Q: The target is a bacterial polymerase nucleotidyl transferase domain-containing protein.

Target sequence: MGEDVVQVMVERIVRQFRPVRIILFGSRARGEAGRWSDVDLLVVLPEVRDKRQAMVEILRALSDLPVCKDVVVTTPEEIARRGHLMGDILRAALREGKVIYQRGVELEGG

Starting binder: QKIIDFEFDFKNDDPELIIFFIKMIKDEIKKFKKELKGKNGKDKFKIKNKFKIEVLEYMEKLSDDDFYYIRRIIKEEMKRIQ

Structure prediction before any mutation:
């Protein structure tokens, strides 16, 4: 149920935005989610000119899906440079998150 | 309340910018609360997602550190609204 919608989100993001990685984080990654909990995704793009605009574009692409969602955008360069120093949400996603898509790697169900 | 408390923790010391964003966020939260009133679960998803997009557009000019900090505050406030 919730997993089916998350899979649709992943497939749509991959097709339209070509991410390096997508990480599920927040209460759903911790196993603490209720029915109405947000799907929190960290979307790692290979490069991005404007992270906030990319977040908006991704959220708009998912806007018809019947789930509360939130998206944070980052890049491999930003993770390497600031992954341990960025605000609570990026650090939390990198430490506690579950990789649900990785470019060039087929992940087991997930 | 919690948004106001976090004003004093902003690391980019541009108080006019910070005051502007707090005012804008407070106004958007008021609109969001009104729009949620009486809505069911499916309509709530659309309203919450629209609100998140609008808030991101208002925060476009913030530094990355301030953006992530304020975003966390907004998520906590939205949990209270349900």
């Amino acid at each position: 149920m919730g997993e089916d919608v998350v899979q649709v989100m992943v497939e749509r993001i991959v097709r339209q935005f070509r991410p390096v990685r997508i990480i599920l984080f927040g209460s759903r990654a911790r196993g603490e989610a209720g029915r109405w909990s947000d799907v929190d995704l960290l979307v790692v793009l290979p490069e991005v000119r404007d992270k906030r605009q990319a977040m908006v574009e991704i959220l708009r692409a998912l806007s018809d899906l019947p789930v509360c969602k939130d998206v944070v955008v980052t890049t491999p360069e930003e993770i390497a440079r600031r992954g341990h120093l960025m605000g609570d949400i990026l650090r939390a996603a990198l430490r506690e998150g579950k990789v649900i898509y990785q470019r060039g790697v087929e992940l087991e169900g997930g | 309340q919690k948004i106001i408390d976090f004003e004093f923790d902003f690391k980019n010391d541009d108080p006019e910018l910070i005051i502007f964003f707090i005012k804008m966020i407070k106004d958007e939260i008021k609109k969001f609360k009104k729009e949620l009133k009486g809505k069911n679960g499916k309509d709530k998803f659309k309203i919450k997602n629209k609100f998140k997009i609008e808030v991101l557009e208002y925060m476009e000019k913030l530094s990355d550190d301030d953006f992530y900090y304020i975003r966390r505050i907004i998520k906590e406030e939205m949990k209270r609204i349900q």

A: All structures and effects on binding here are computed predictions, not measurements.

Q: The first round makes F45W, E60M and D64I in the binder. What happens?

A: Binder F45 lies against target W36 and P66 to C68, E60 hydrogen-bonds through its backbone to target R52, and D64 pairs with target K51 and R52. The mutations are predicted to be tolerated, but only improvements replace the parent sequence. W45 shifts to target D64 through P66 and M60 rests on target R52 and Q53, perhaps offsetting the lost salt bridges.

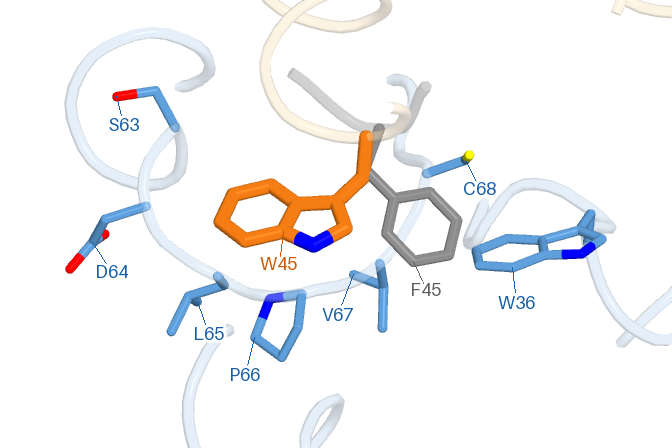
F45W near target W36 and D64 to C68, with the old side chain gray, the new orange and target residues blue. Only one of the repeated predictions is pictured each time, with dashes for its possible hydrogen bonds; some don't hold up in repeat predictions, and the text doesn't count them.

Q: What about K52Y, D65T and F67E?

A: Binder K52 and D65 form salt bridges with target D38 and R82, respectively, while F67 covers target R52 and M55. The prediction hardly moves, so the parent sequence stays. Y52 reaches target L59 and D70, and E67 pairs with target R52, apparently an even trade.

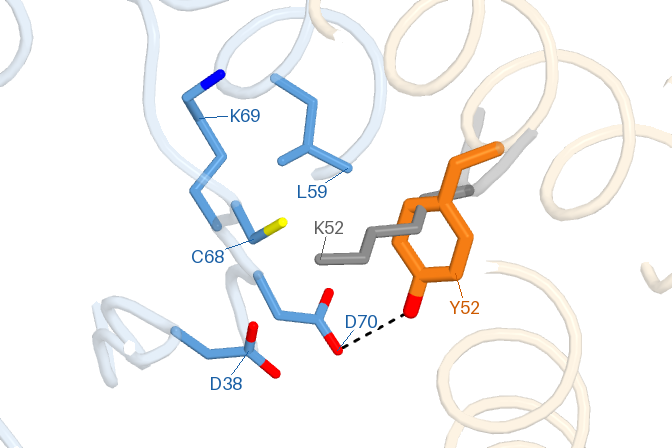
K52Y with target D38, L59 and D70.

Q: And F10Y, F45N and K46L?

A: Of these, only F45 has steady contacts, around target P66. This design comes out ahead in the prediction and becomes the parent sequence. N45 hydrogen-bonds to the backbone of target P66, L46 settles against target D64 and P66, and Y10 stays unengaged. A closer fit to this loop may explain the gain, though no mutation is isolated.

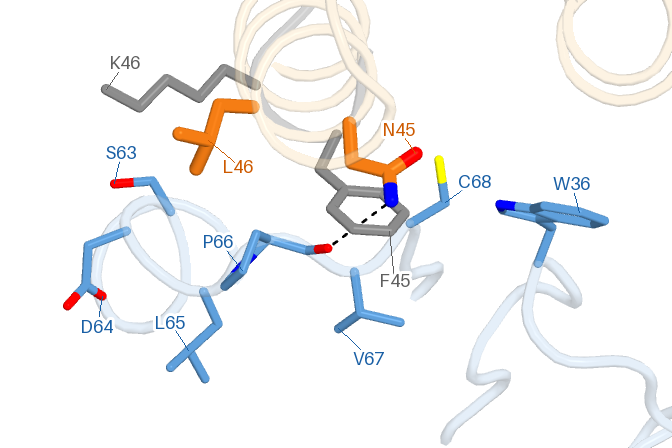
F45N and K46L beside target W36 and S63 to C68.

Q: How do L46R, F67S and Y68L fare?

A: Binder L46 sits on that loop, F67 covers target R52 and M55, and Y68 grazes target V72 and V73. The predicted effect is strongly negative, and the binder has no reliable placement. Losing hydrophobic packing on two helices is a plausible cause.

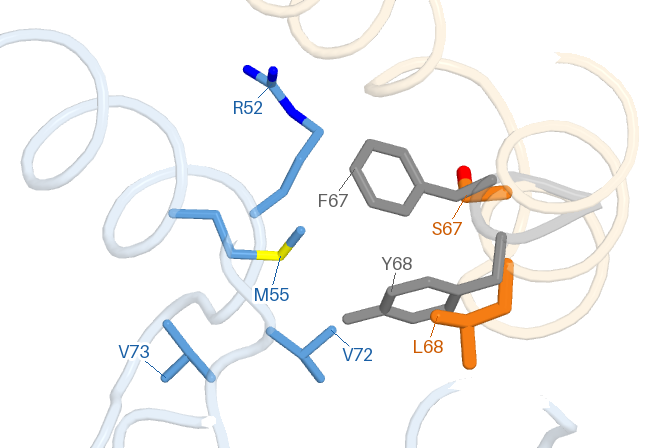
Y68L and F67S with target R52, M55, V72 and V73.

Q: What does I53V do alone?

A: Binder I53 leans on L59 and R60 in a target helix. Valine comes out behind in the prediction, with an uncertain binding mode. Being one carbon smaller, it may fill this spot less well in this parent sequence.

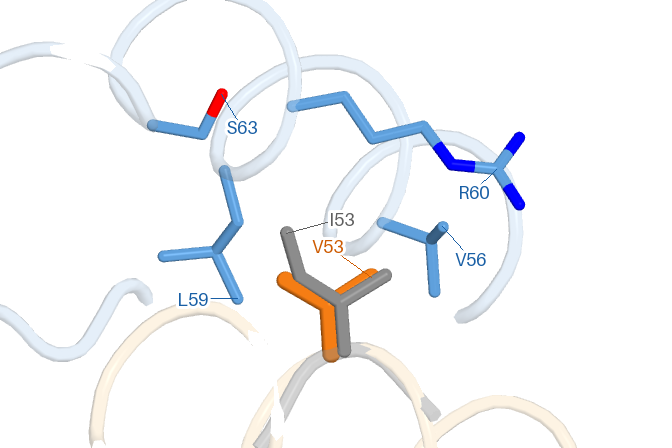
I53V facing target V56, L59 and R60.

Q: What follows from E57A, E60K and R71L?

A: Binder E57 pairs with target R60, R71 pairs with target D70, and the E60 backbone bonds to target R52. The set is predicted to be damaging. K60 keeps the backbone bond, but A57 and L71 only brush the target, so the missing salt bridges may be responsible.

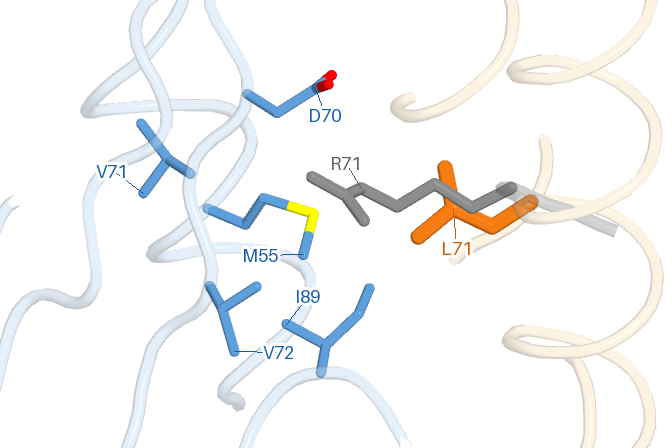
R71L near target M55 and D70.

Q: And the small change N49S?

A: Binder N49 hydrogen-bonds to the backbone of target L65 and V67. Serine falls far behind in the prediction, leaving no dependable complex. It is probably too short to span the same backbone groups.

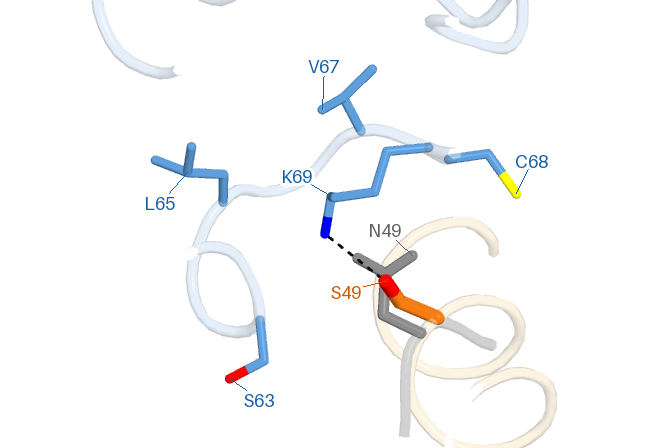
N49S beside target L65, V67 and K69.

Q: What about reversing a charge with E57R?

A: Binder E57 touches target V56 and forms a salt bridge with target R60. The predicted effect is negative. R57 puts a positive charge beside that arginine, suggesting repulsion, and binder K75 also loses its bridge to target D70.

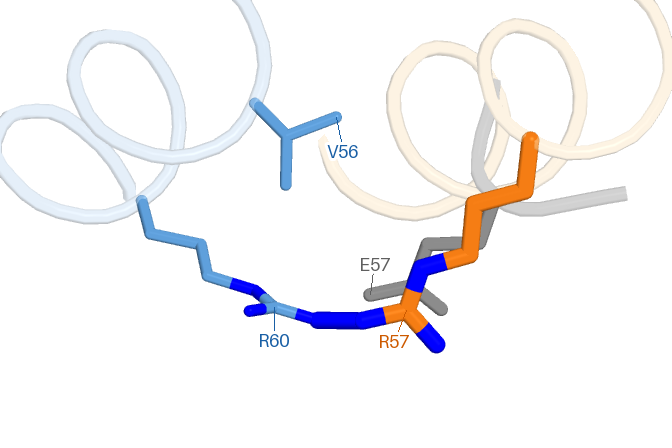
E57R with target V56 and R60.

Q: How does I53V do alongside D66F and K75R?

A: Binder I53 contacts target L59 and R60, D66 has no lasting partner, and K75 pairs with target D40 and D70. The combination comes out behind in the prediction. Its placement is too uncertain to explain why, although I53V alone already hurts this parent sequence.

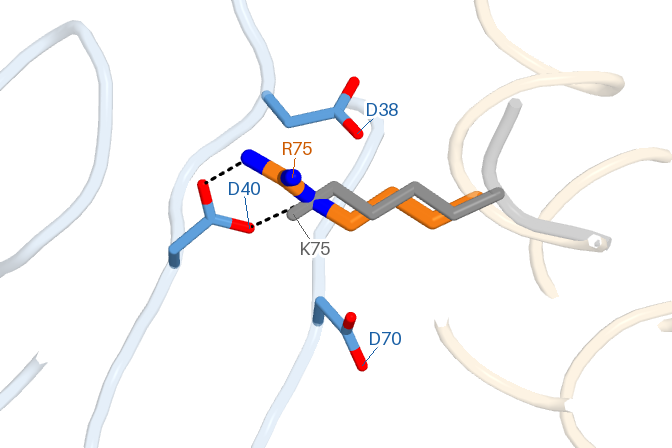
K75R near target D38, D40 and D70.

Q: What happens with N45Y, E57L and L62Q?

A: Binder N45 bonds to the target P66 backbone, E57 pairs with target R60, and the L62 backbone bonds to target R52. This round is predicted to be severely damaging. No trustworthy complex emerges, possibly because the N45 and E57 polar contacts are removed together.

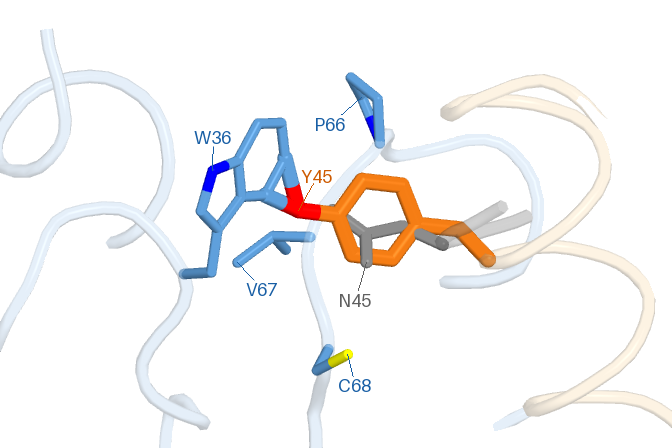
N45Y beside target W36 and P66 to C68.

Q: And R71Q?

A: Binder R71 lies against target D70 in a salt bridge. Glutamine is predicted to be tolerated, and the parent sequence stays. Q71 merely skims target M55, and binder D64 loses its bridge to target K51, so neither bridge appears essential.

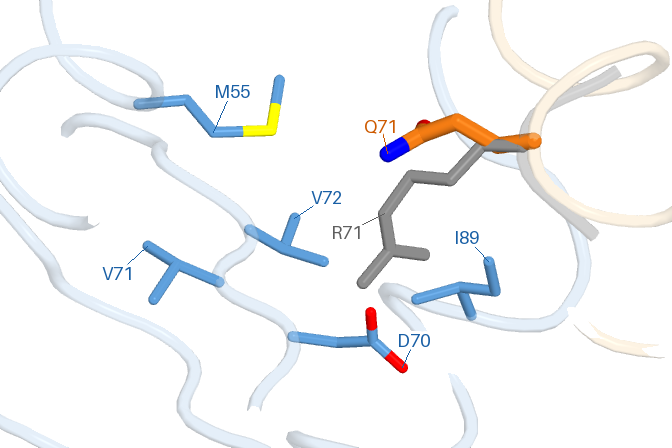
R71Q with target M55 and D70.

Q: What does G41R do?

A: Binder G41 makes no steady contact. Arginine is predicted to be advantageous and joins the parent sequence. It lies against target W36, while binder R71 gains a hydrogen bond to the target V71 backbone and binder D64 loses its bridge to target K51. Arginine's flat, charged end suits an aromatic ring, which may explain the gain.

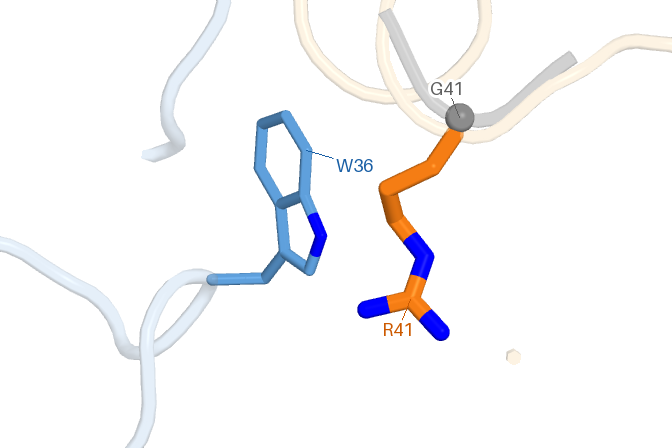
G41R next to target W36.

Q: What if that position changes again, with R41W?

A: Binder R41 touches only target W36. Tryptophan comes out behind in the prediction, so arginine stays. W41 reaches both W36 and P66 on the target, so the contacts alone do not explain the loss.

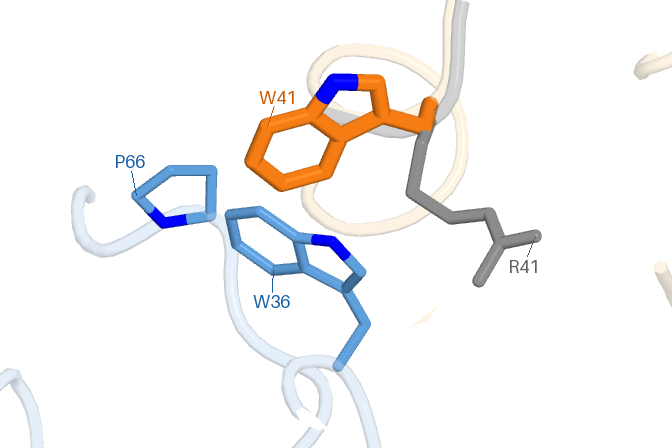
R41W with target W36 and P66.

Q: How about K42D, L46V and L56Q?

A: Binder K42 rests on target W36 and P66, L46 on target D64 and P66, and L56 on target M55. The predicted effect is sharply negative, with no settled binding mode. Shorter or more polar side chains may undo the packing on both patches.

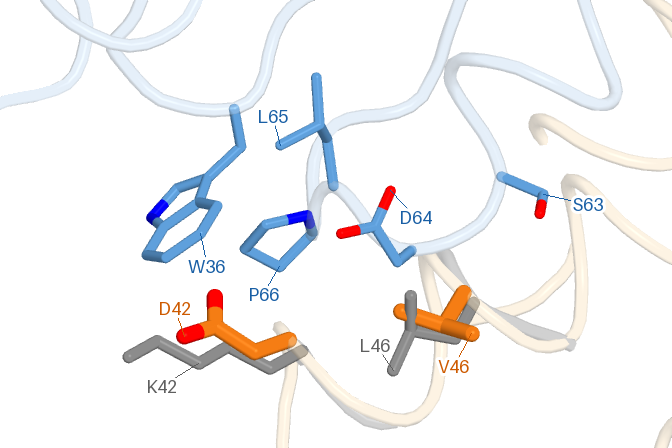
L46V and K42D near target W36, D64 and P66.

Q: And removing a hydroxyl with Y68F?

A: Binder Y68 only brushes target K51 and I89. The predicted effect is neutral, and tyrosine stays. F68 has no persistent contact, suggesting the hydroxyl contributes little here.

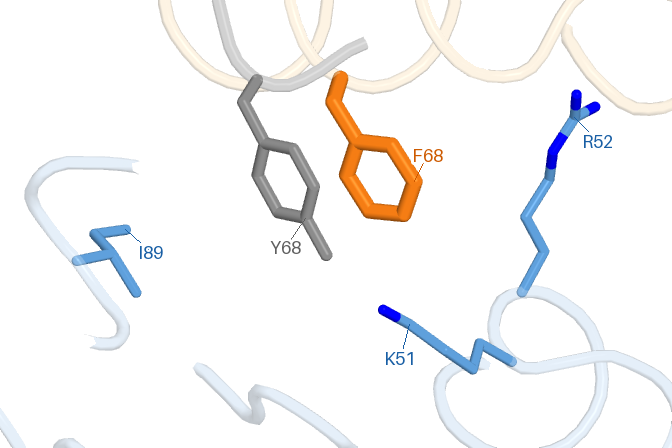
Y68F with target K51, R52 and I89.

Q: What comes of E60L?

A: Binder E60 bonds through its backbone to target R52, with its charge near target D50. Leucine comes out ahead in the prediction and is carried forward. It keeps that bond and nestles against target R52 and Q53, probably helping by replacing repulsion between acids with packing. The earlier E60M makes similar contacts, but its companion mutations may mask a benefit.

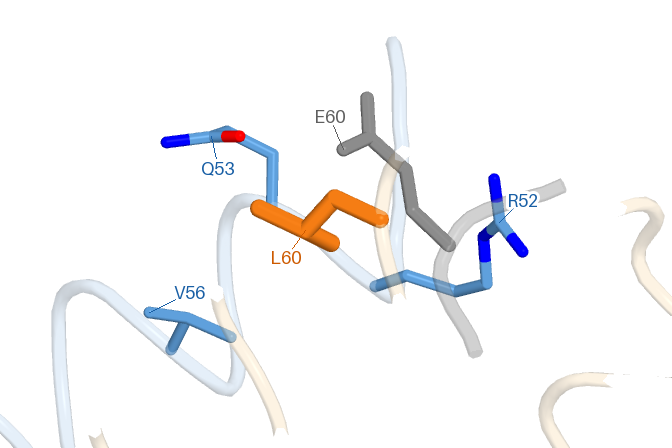
E60L beside target R52, Q53 and V56.

Q: What about K42S, L46W and F67L?

A: Binder K42 lies on target W36 and P66, near the like charge of target R35. L46 touches target D64 and P66, and F67 covers target R52 and M55. The mutations are predicted to be highly damaging, and the binder cannot be placed with confidence. Resizing these side chains may spoil the fit, though their effects cannot be separated.

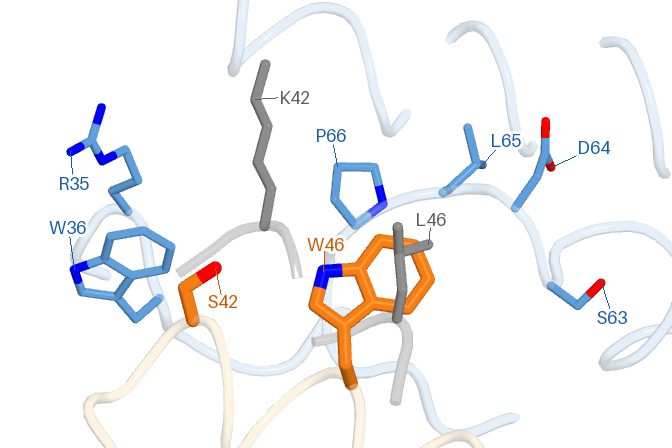
L46W and K42S near target R35, W36, D64 and P66.

Q: And I22E, I53V and K79R?

A: Binder I53 now touches only target L59, while I22 and K79 have no steady partners. The predicted effect is positive, and all three enter the parent sequence. R79 forms a salt bridge with target D38, V53 contacts target L59 and R60, and E22 remains unengaged. The new bridge is a plausible contributor, but nothing isolates it. Given its earlier setbacks, valine's effect may depend on the surrounding sequence.

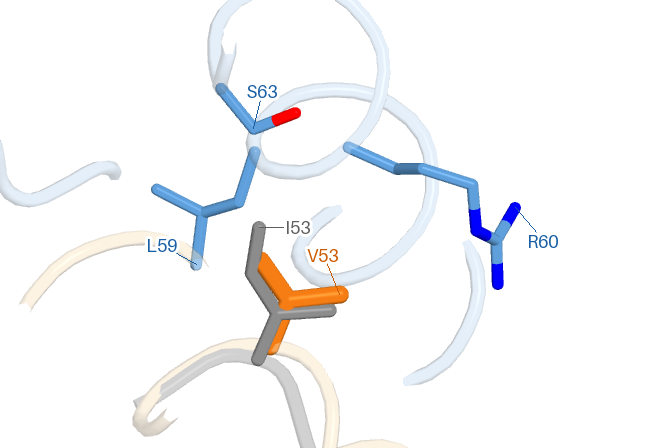
I53V with target L59, R60 and S63.

Q: Which design is best overall?

A: The one from that round: QKIIDFEFDYKNDDPELIIFFEKMIKDEIKKFKKELKGKNRKDKNLIKNKFKVEVLEYMLKLSDDDFYYIRRIIKEEMRRIQ

It carries F10Y, I22E, G41R, F45N, K46L, I53V, E60L and K79R. It comes out far ahead of the start in the prediction, with a confidently modelled interface.

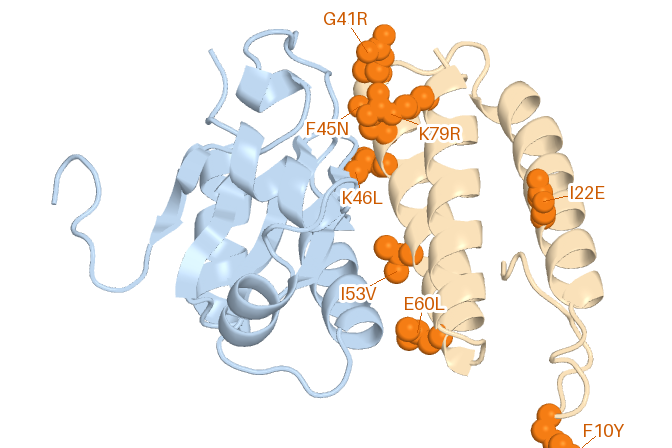
The final complex, with the target pale blue, the binder pale orange and side chains that differ from the start as orange spheres.

Q: What does this target want from a binder?

A: Along the binder's second helix, the predictions favor asparagines at 45 and 49 to hydrogen-bond with the backbone of the target's L65 to V67 loop. Around them, R41, K42 and L46 cover the patch formed by target W36, D64 and P66. Facing the target helix, they favor a branched hydrophobic residue at 53, glutamate at 57 opposite target R60, and leucine at 60. The best design's third helix keeps F67 against target R52 and M55, and offers positive charges at 71, 75 and 79 to target D70 and D38, although 71 also accepts glutamine.

The predictions argue against serine at binder position 49, arginine at 57 and tryptophan at 41. They also disfavor changing several packing residues among 42, 46, 56 and 67 at once.